Reading a designed binder on the flagellar protein FliJ, one substitution at a time

The target is FliJ, a bacterial protein of the flagellar export apparatus, and the binder covers a patch formed by two stretches of its chain, one near the start and one much further along. The patch is mostly helical. Leucines, a valine, a threonine and a tyrosine give it greasy ground, and around them stand many lysines and arginines, with a few glutamates and glutamines. A binder here has to satisfy both characters at once. The structures and outcomes below are all computed, taken from a model's own scoring of the interface, and nothing has been measured.

Target, FliJ: MSKPFEFQLEKVLEYREQLEEQAKGALALAKAARETQAARVTALEEQLRKHLLTENTSHSSANDMWLWRQYKDALTQDLSVERVNLNTLELKLQRCRTEAVERSKEKKLLEKLKATQAKKHHDEENARQEKENDEMATLRYKSQNF
Starting binder, 94 residues: DEVDEALEFLSGAGSSPGMEILGIIVALEEGDFSDAAALSVARRALKRLENADDDDDDDDDAYYFTASERRELIAYLKDYIKDAEDRMRRKARR

The two are predicted to dock like this:
């Protein structure tokens, strides 16, 4: 007759599982935000690169050269701002990674504890059953000899 | 060895004080410690958890676990200590 295994720290494990899921969700959101911002930076870099290629074909007058420079400077300033925003998102992504790793380590320690206790419980139940079987065999033998 | 992994993780990493408590509990369950050594380590872990309740410290153990988690961990360690003490008393009667 086996006792069911009950893990004394199950509530702690359940809470740490919730924290891991929350940290993984936050990490996924931070990754998506960083990817979106990276695409914006890449688009501006391409716009600037294409604009720089038109330098010799866009200066038929002094006014055309001035307009070309104004747009170049505007793209350069926008790119600077968006790169700062990307760096901010990269820092947030690193914090989310660190948090997710920490929550995963906590959960894994509790899972290892649960697995170890479950194995010890299983081994103890098997040993108890073998002792009962041996005692029953001994009692039957003695009964037959009388 | 799972116990060796937990101990290496604790010794080689900048583990938080709360992670150290969890690692100690794993090591107690997995270790080849004598009853006397296990009892000493378990009593120290219990004292750290109970002192976090006093609460005028900058001790991160007080804030790492929720109050509910801390109660469960304290109960676990008290049961472990009682069982180890009972085993030692039975051996001493030999």
């Amino acid at each position: 007759m086996s006792k069911p295994f009950e893990f004394q720290l199950e509530k702690v494990l359940e809470y740490r599982e919730q924290l891991e899921e929350q940290a993984k969700g936050a990490l996924a959101l931070a990754k998506a935000a960083r990817e979106t911002q990276a695409a914006r930076v890449t688009a501006l870099e391409e716009q600037l690169r294409k604009h720089l290629l038109t330098e010799n074909t866009s200066h038929s007058s002094a006014n055309d050269m001035w307009l070309w420079r104004q747009y170049k400077d505007a793209l350069t300033q926008d790119l600077s701002v968006e790169r700062v925003n990307l760096n901010t998102l990269e820092l947030k992504l690193q914090r989310c990674r660190t948090e997710a790793v920490e929550r995963s380590k906590e959960k894994k320690l509790l899972e290892k504890l649960k697995a170890t206790q479950a194995k010890k419980h299983h081994d103890e139940e098997n040993a108890r059953q073998e002792k009962e079987n041996d005692e029953m065999a001994t009692l039957r033998y003695k009964s037959q000899n009388f | 060895d799972e116990v060796d992994e937990a101990l290496e993780f604790l010794s080689g990493a900048g583990s938080s004080p709360g992670m150290e408590i969890l690692g100690i509990i794993v090591a107690l369950e997995e270790g080849d410690f004598s009853d006397a050594a296990a009892l000493s380590v378990a009593r120290r872990a219990l004292k750290r958890l109970e002192n976090a309740d006093d609460d005028d410290d900058d001790d991160d153990d007080a804030y790492y676990f929720t109050a509910s988690e801390r109660r469960e961990l304290i109960a676990y360690l008290k049961d472990y200590i009682k069982d180890a003490e009972d085993r030692m008393r039975r051996k001493a009667r030999r």

In the starting binder, helix 2 lies along the target's later stretch. M19, L22, I25 and V26 rest on the stripe from K105 to L113, while E29 pairs with K120 and E30 hydrogen-bonds to T116. Helix 4 covers the early stretch: E69 pairs with R16, E72 and L73 sit over V12 and L9, and Y76 bridges Q8, L9 and Q117. The loop before helix 4 brings Y64 and T66 to R16, E106 and Y15.

Step 1 is S15K + Y64G + E72L + K78R, two loop positions and two in helix 4. Relative to the starting design, this set is predicted to make the interaction with the target stronger, and it becomes the working design. Binder residues 15 and 78 touch nothing steadily before or after. G64 gives up the tyrosine's contacts with E106 but keeps the backbone hydrogen bond to R16. L72 still covers V12, now with a greasy side chain on a greasy partner, which may help, though the four changes cannot be separated.

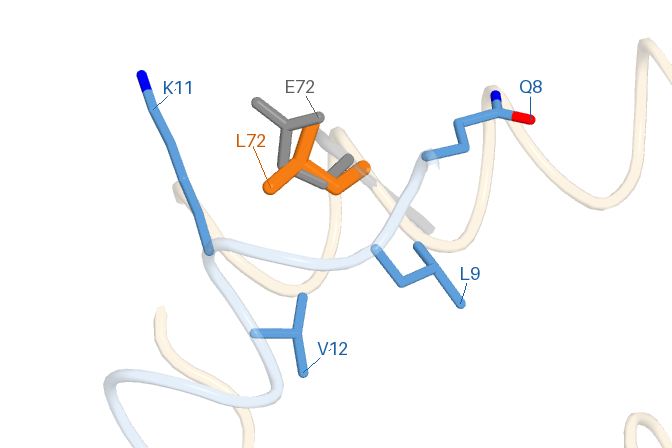
E72L in close-up, old side chain gray, new one orange, with target residues Q8, L9, K11 and V12 in blue. The close-ups each come from a single predicted structure, whose polar contacts are dashed; only those that persist from model to model count as bonds in the text.

Step 2 is E69M, in helix 4. Binding-wise, the E69M variant is predicted to be severely impaired, and it is dropped. E69 rests on V12 and Y15 and forms a salt bridge with R16. With methionine the model no longer settles on a trustworthy placement, so the new contacts cannot be read. The likely reason is that methionine has no charge to offer R16.

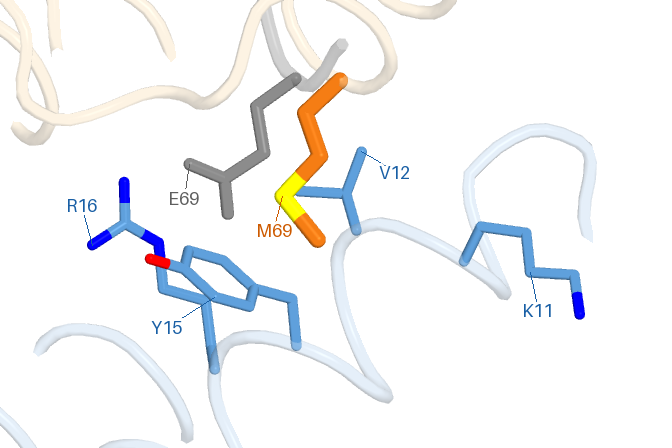
E69M in close-up, with target residues K11, V12, Y15 and R16.

Step 3 is E30Y, in helix 2. The E30Y change is predicted to hurt binding, so the working design stays. In that design E30 forms a salt bridge with K112. Y30 turns to T116 instead, touching it and hydrogen-bonding to it, and neighboring V26 loses its contact with K112. The new hydrogen bond probably does not repay the lost charge pair.

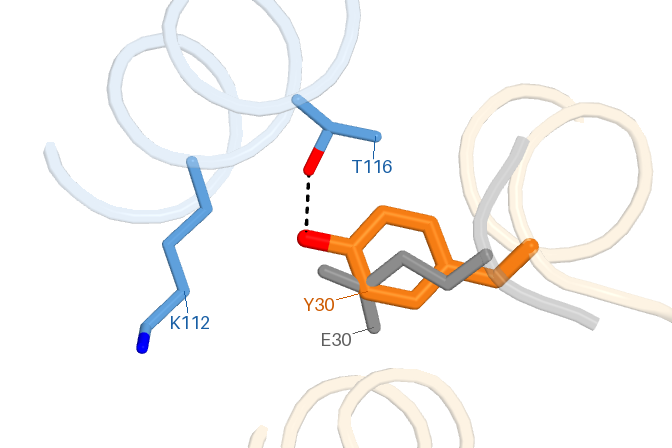
E30Y in close-up, with target residues K112 and T116.

Step 4 is V26F + E30Y + F65M + Y76F, spread over helix 2, the loop and helix 4. For this variant, predicted target affinity is far lower than the working design's, and it is set aside. F26 loses L113, Y30 again trades K112 for T116, M65 only grazes R16 as F65 did, and F76 keeps its packing but has no hydroxyl to hydrogen-bond with Q117. The whole binder also shifts, costing M19 its hold on K105 and L109. No single substitution can be blamed.

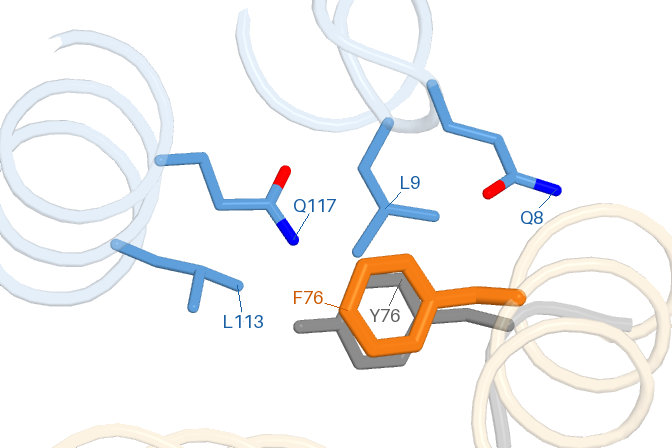
Y76F in close-up, with target residues Q8, L9, L113 and Q117.

Step 5 is E2L + E29R, in helices 1 and 2. The modeled complex suggests that this pair loosens binding to the target, and it is not kept. L2 gives up a salt bridge with K31 and lies on K112. E29 had paired with K120 and touched L113, T116 and Q117; R29 keeps only L113 and puts a positive charge near the positive K120. That repulsion is a reasonable suspect, but E2L shares the result.

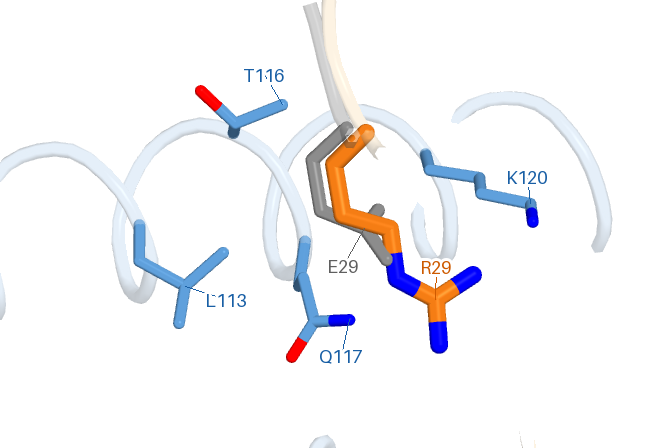
E29R in close-up, with target residues L113, T116, Q117 and K120.

Step 6 returns to helix 4 with E69V. Relative to the working design, E69V is predicted to make the interaction with the target far weaker, and it is discarded. As with methionine, the model finds no reliable placement. Valine is smaller and branched where methionine is long, yet both lack the negative charge that E69 offers R16, so charge is the simplest common explanation.

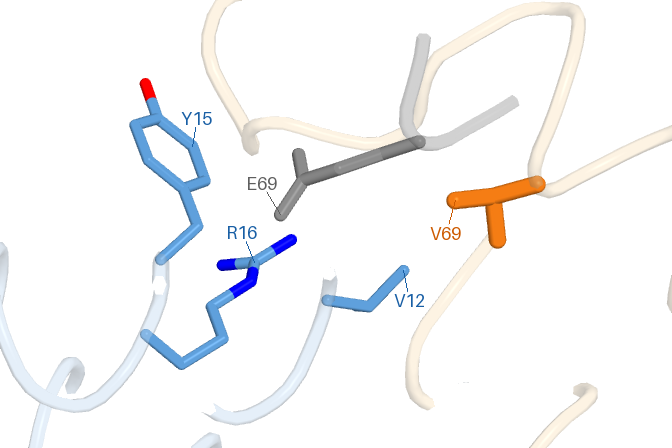
E69V in close-up, with target residues V12, Y15 and R16.

Step 7 is L10F, in helix 1. Binding-wise, the L10F variant is predicted to be unchanged, and the working design stands. L10 rests on V101, at the margin of the patch, and F10 has no steady contact with the target at all. The lost contact was probably worth little.

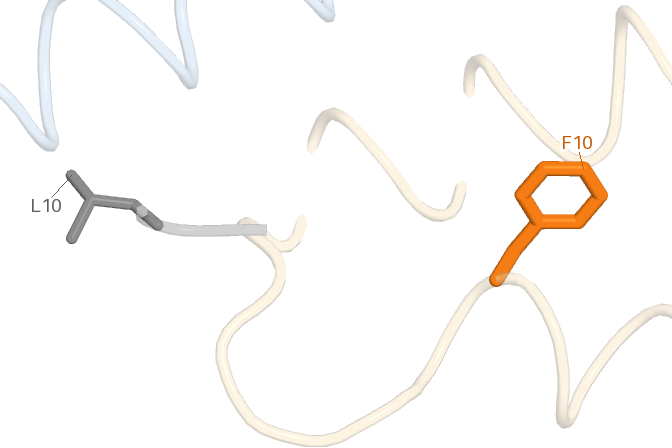
L10F in close-up, the old binder laid onto the new pose; no target residue is close enough to be drawn.

Step 8 is L7E + L10T + L73I + D79I, in helices 1 and 4. The combined change is predicted to be neutral for binding and is not carried forward. E7 trades some packing for a salt bridge with K108 and a hydrogen bond to S104. T10 only brushes V101, I73 sits more lightly on L9 than leucine did, and I79 grazes Q8 much as D79 had. Y76 also loses L9. The gains and losses may simply offset each other.

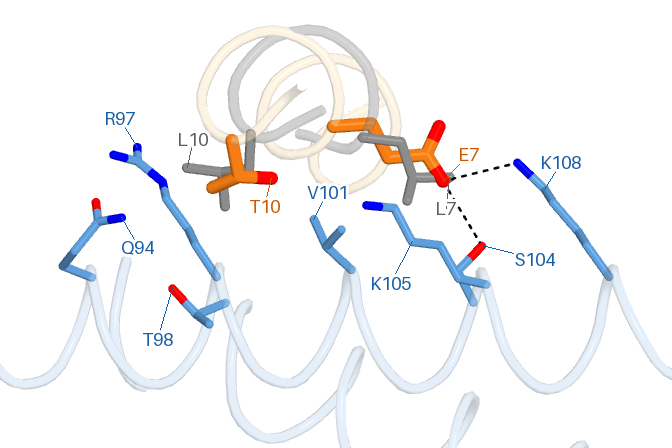
L7E and L10T in close-up, with target residues Q94, R97, T98, V101, S104, K105 and K108.

Step 9 is E2R + V3I + L10V + E30L, in helices 1 and 2. For this variant, predicted target affinity is similar to the working design's, which remains in place. R2 loses the salt bridge with K31, and I3 and V10 lose their steady contacts. L30 gives up its charge pair with K112 but lies against K112 and T116, while E5 gains a salt bridge with K112. That replacement bridge may cover part of the loss.

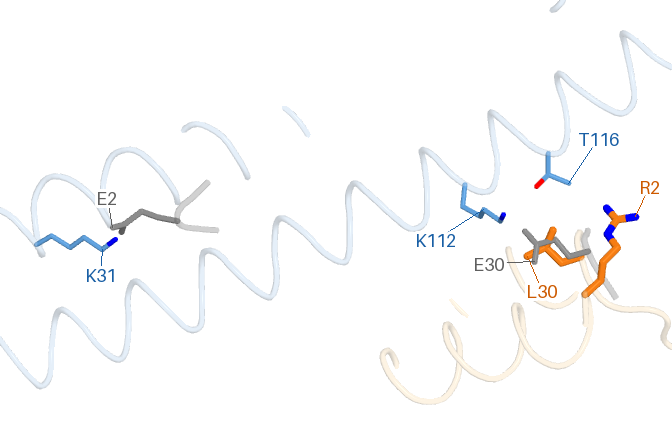
E30L and E2R in close-up, with target residues K31, K112 and T116.

Step 10 is L73H, in helix 4. The modeled complex suggests that L73H greatly loosens binding to the target, and it is rejected. L73 sits on L9, and with histidine no dependable placement remains. A polar ring is probably a poor partner for a leucine, whereas isoleucine, also greasy, was tolerated in company.

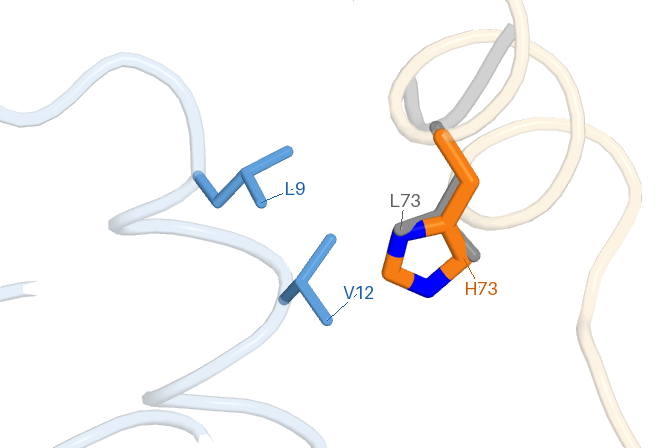
L73H in close-up, with target residues L9 and V12.

Step 11 is M19V, in helix 2. Relative to the working design, M19V is predicted to make the interaction with the target stronger, and it becomes the new working design. V19 keeps K105 but lets go of E106 and L109. In exchange, the backbone of S16 hydrogen-bonds to E102 and F65 settles against R16. Perhaps the smaller side chain lets the binder sit closer.

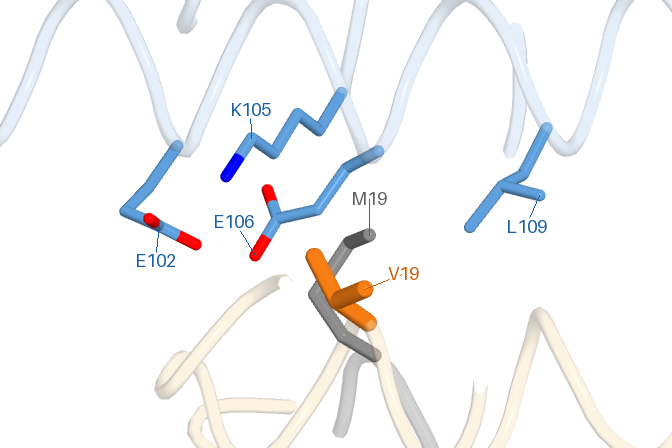
M19V in close-up, with target residues E102, K105, E106 and L109.

Step 12 is F65D, in the loop before helix 4. Binding-wise, the F65D variant is predicted to be severely impaired, and it is dropped. F65 had been lying on R16; D65 merely skims Y15. The binder shifts, and S16 loses E102 while L22 loses E106. The likely cause is the loss of a large aromatic surface that a small acid cannot replace.

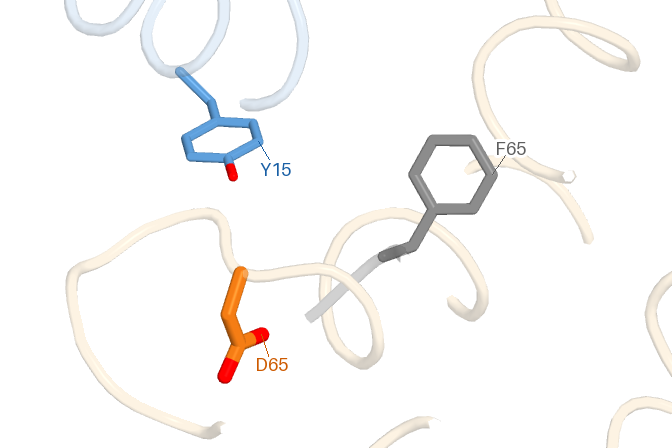
F65D in close-up, the old binder laid onto the new pose, with target residue Y15.

Step 13 is E29D + L73A, in helices 2 and 4. The double change is predicted to hurt binding badly, and the working design stays. D29 keeps the charge for K120 on a shorter side chain, and A73 removes most of the greasy bulk over L9. The model gives no reliable placement, so the two effects cannot be told apart.

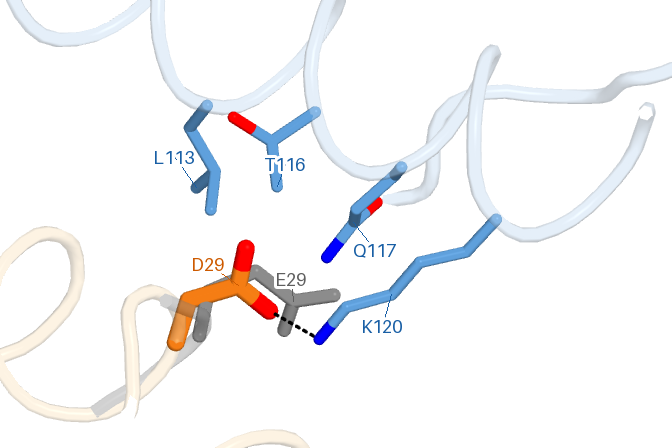
E29D in close-up, with target residues L113, T116, Q117 and K120.

Step 14 is D60E, in the long acidic loop. For this variant, predicted target affinity is similar to the working design's, and it is not adopted. D60 has no steady contact, while the longer E60 reaches a salt bridge with R103. The contacts do not explain why this new pair brings no gain.

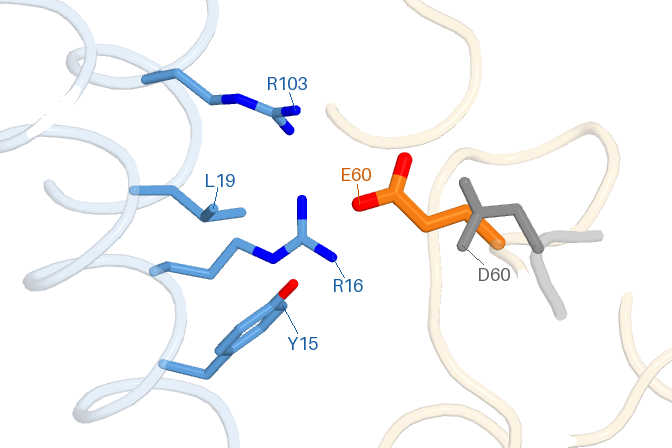
D60E in close-up, with target residues Y15, R16, L19 and R103.

Step 15 is V19T + E29A + D59E + D79N, in helix 2, the loop and helix 4. The modeled complex suggests that this set does not change binding to the target, and it is left behind. T19 exchanges K105 for a hydrogen bond to E102. A29 loses the salt bridge with K120 and only skims L113 and T116, and N79 loses its hydrogen bond to Q8. S16 and Y76 pick up contacts that may compensate.

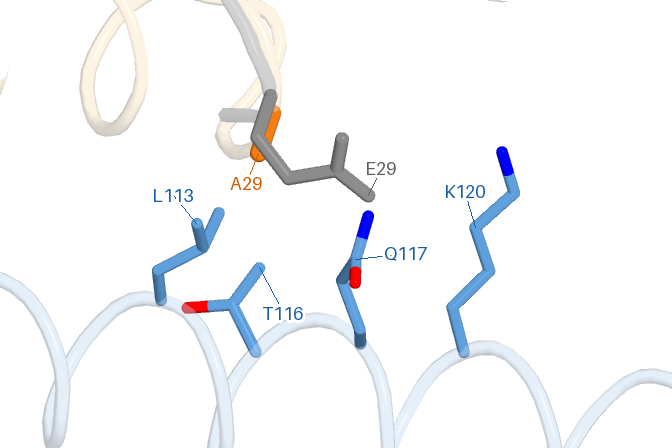
E29A in close-up, with target residues L113, T116, Q117 and K120.

Step 16 is G23T + I25L, both in helix 2. Relative to the working design, the pair is predicted to make the interaction with the target stronger, and it is carried forward. T23 grazes L109 just as G23 did, and L25 still covers L113. Around them, V26 gains L113, V19 gains E102, and S16 now hydrogen-bonds to E102 through its side chain rather than its backbone. Better-settled neighbors may be the reason, but the two changes are not separated.

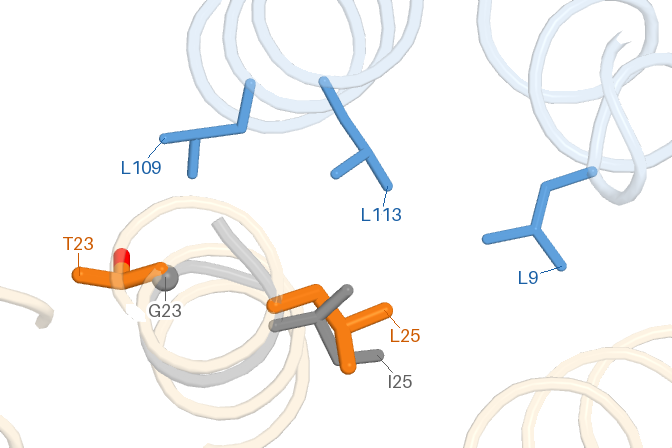
I25L and G23T in close-up, with target residues L9, L109 and L113.

Step 17 is V19I + L22E + E30D + Y76V, in helices 2 and 4. Binding-wise, this variant is predicted to be severely impaired, and it is discarded. No trustworthy placement survives. L22 had sat on E106, L109 and L110, so E22 would set a negative charge among leucines and beside a glutamate. That is a likely contributor, but V76 also loses the tyrosine's hydrogen bond to Q117.

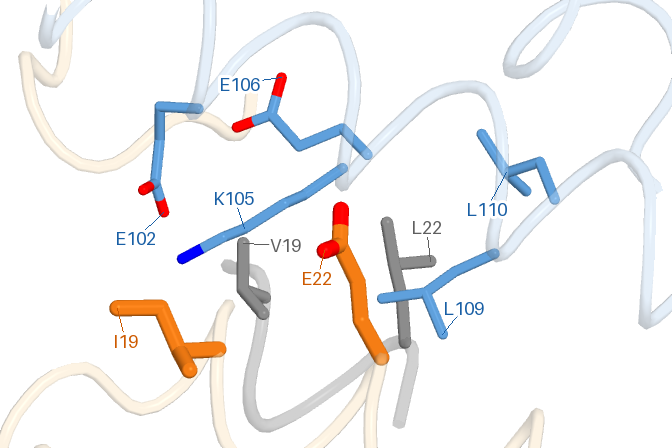
L22E and V19I in close-up, the variant laid onto the earlier design's pose, with target residues E102, K105, E106, L109 and L110.

Step 18 is S11G + K15S + V19A + R78K, in helix 1, the loop, helix 2 and helix 4. The combined change is predicted to be neutral for binding, and the working design stands. A19 keeps K105 but loses E102, S15 gains a hydrogen bond to K105, and E30 now reaches T116. Positions 11 and 78 touch nothing steadily. Small gains may cancel the small loss.

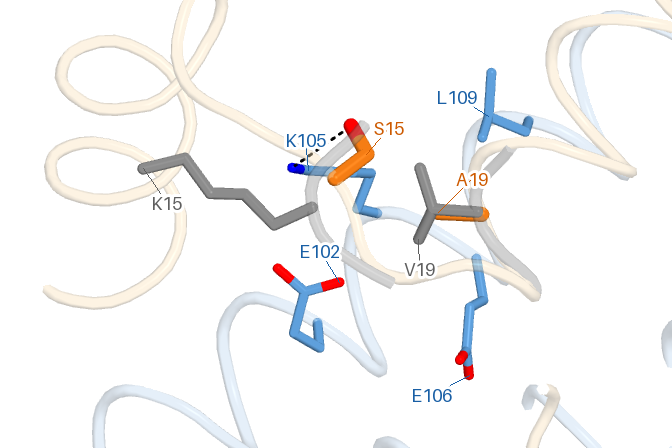
V19A and K15S in close-up, with target residues E102, K105, E106 and L109.

Step 19 is L25Y + V26L + L72Q + Y76T, in helices 2 and 4. For this variant, predicted target affinity is lower than the working design's, and it is not kept. Y25 leaves L113 for L9, L26 loses L109, and Q72 stays on V12 with a polar side chain. T76 hydrogen-bonds to Q8 but loses Q117. Weaker greasy cover over the leucines is a plausible reason, shared among several changes.

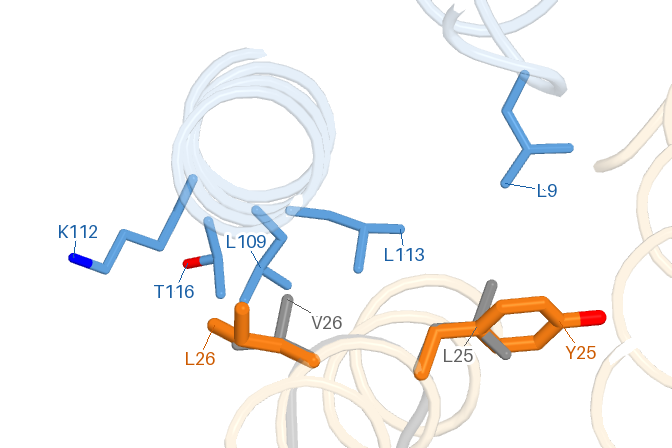
V26L and L25Y in close-up, with target residues L9, L109, K112, L113 and T116.

The best design is therefore the one from step 16, which carries S15K, Y64G, E72L, K78R, M19V, G23T and I25L, and is predicted to bind far better than the start.

Final binder: DEVDEALEFLSGAGKSPGVEILTILVALEEGDFSDAAALSVARRALKRLENADDDDDDDDDAYGFTASERRLLIAYLRDYIKDAEDRMRRKARR

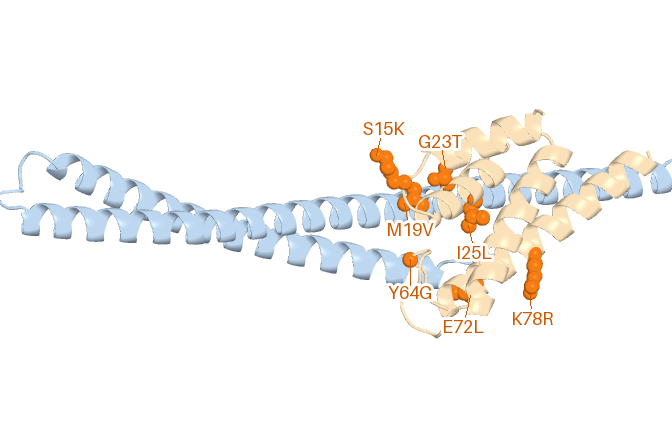
The whole final complex, target pale blue and binder pale orange, with the side chains that differ from the start as orange spheres.

What, then, does this surface want? The predictions most clearly favor a glutamate at 69, facing R16, since two uncharged replacements each fail alone. They also favor a greasy side chain at 73 over L9, where histidine fails alone, and a large aromatic at 65 against R16, where aspartate does. At 19, valine beats methionine. Glutamate at 30, near K112, beats tyrosine, though leucine passes in a group.

Other lessons rest on combined changes and are softer. Leucines at 22, 25 and 72 and valine at 26 suit the stripe of L109, L110 and L113 and the nearby V12. Tyrosine at 76 looks worth keeping, as every set that replaces it does worse. At 29, avoid a positive charge near K120, but do not count the salt bridge as essential, because alanine is tolerated in a group. Positions 10, 60 and 79 appear forgiving. Above all, the predictions warn against acids or polar groups set over the leucines, and against counting contacts as if each were worth the same.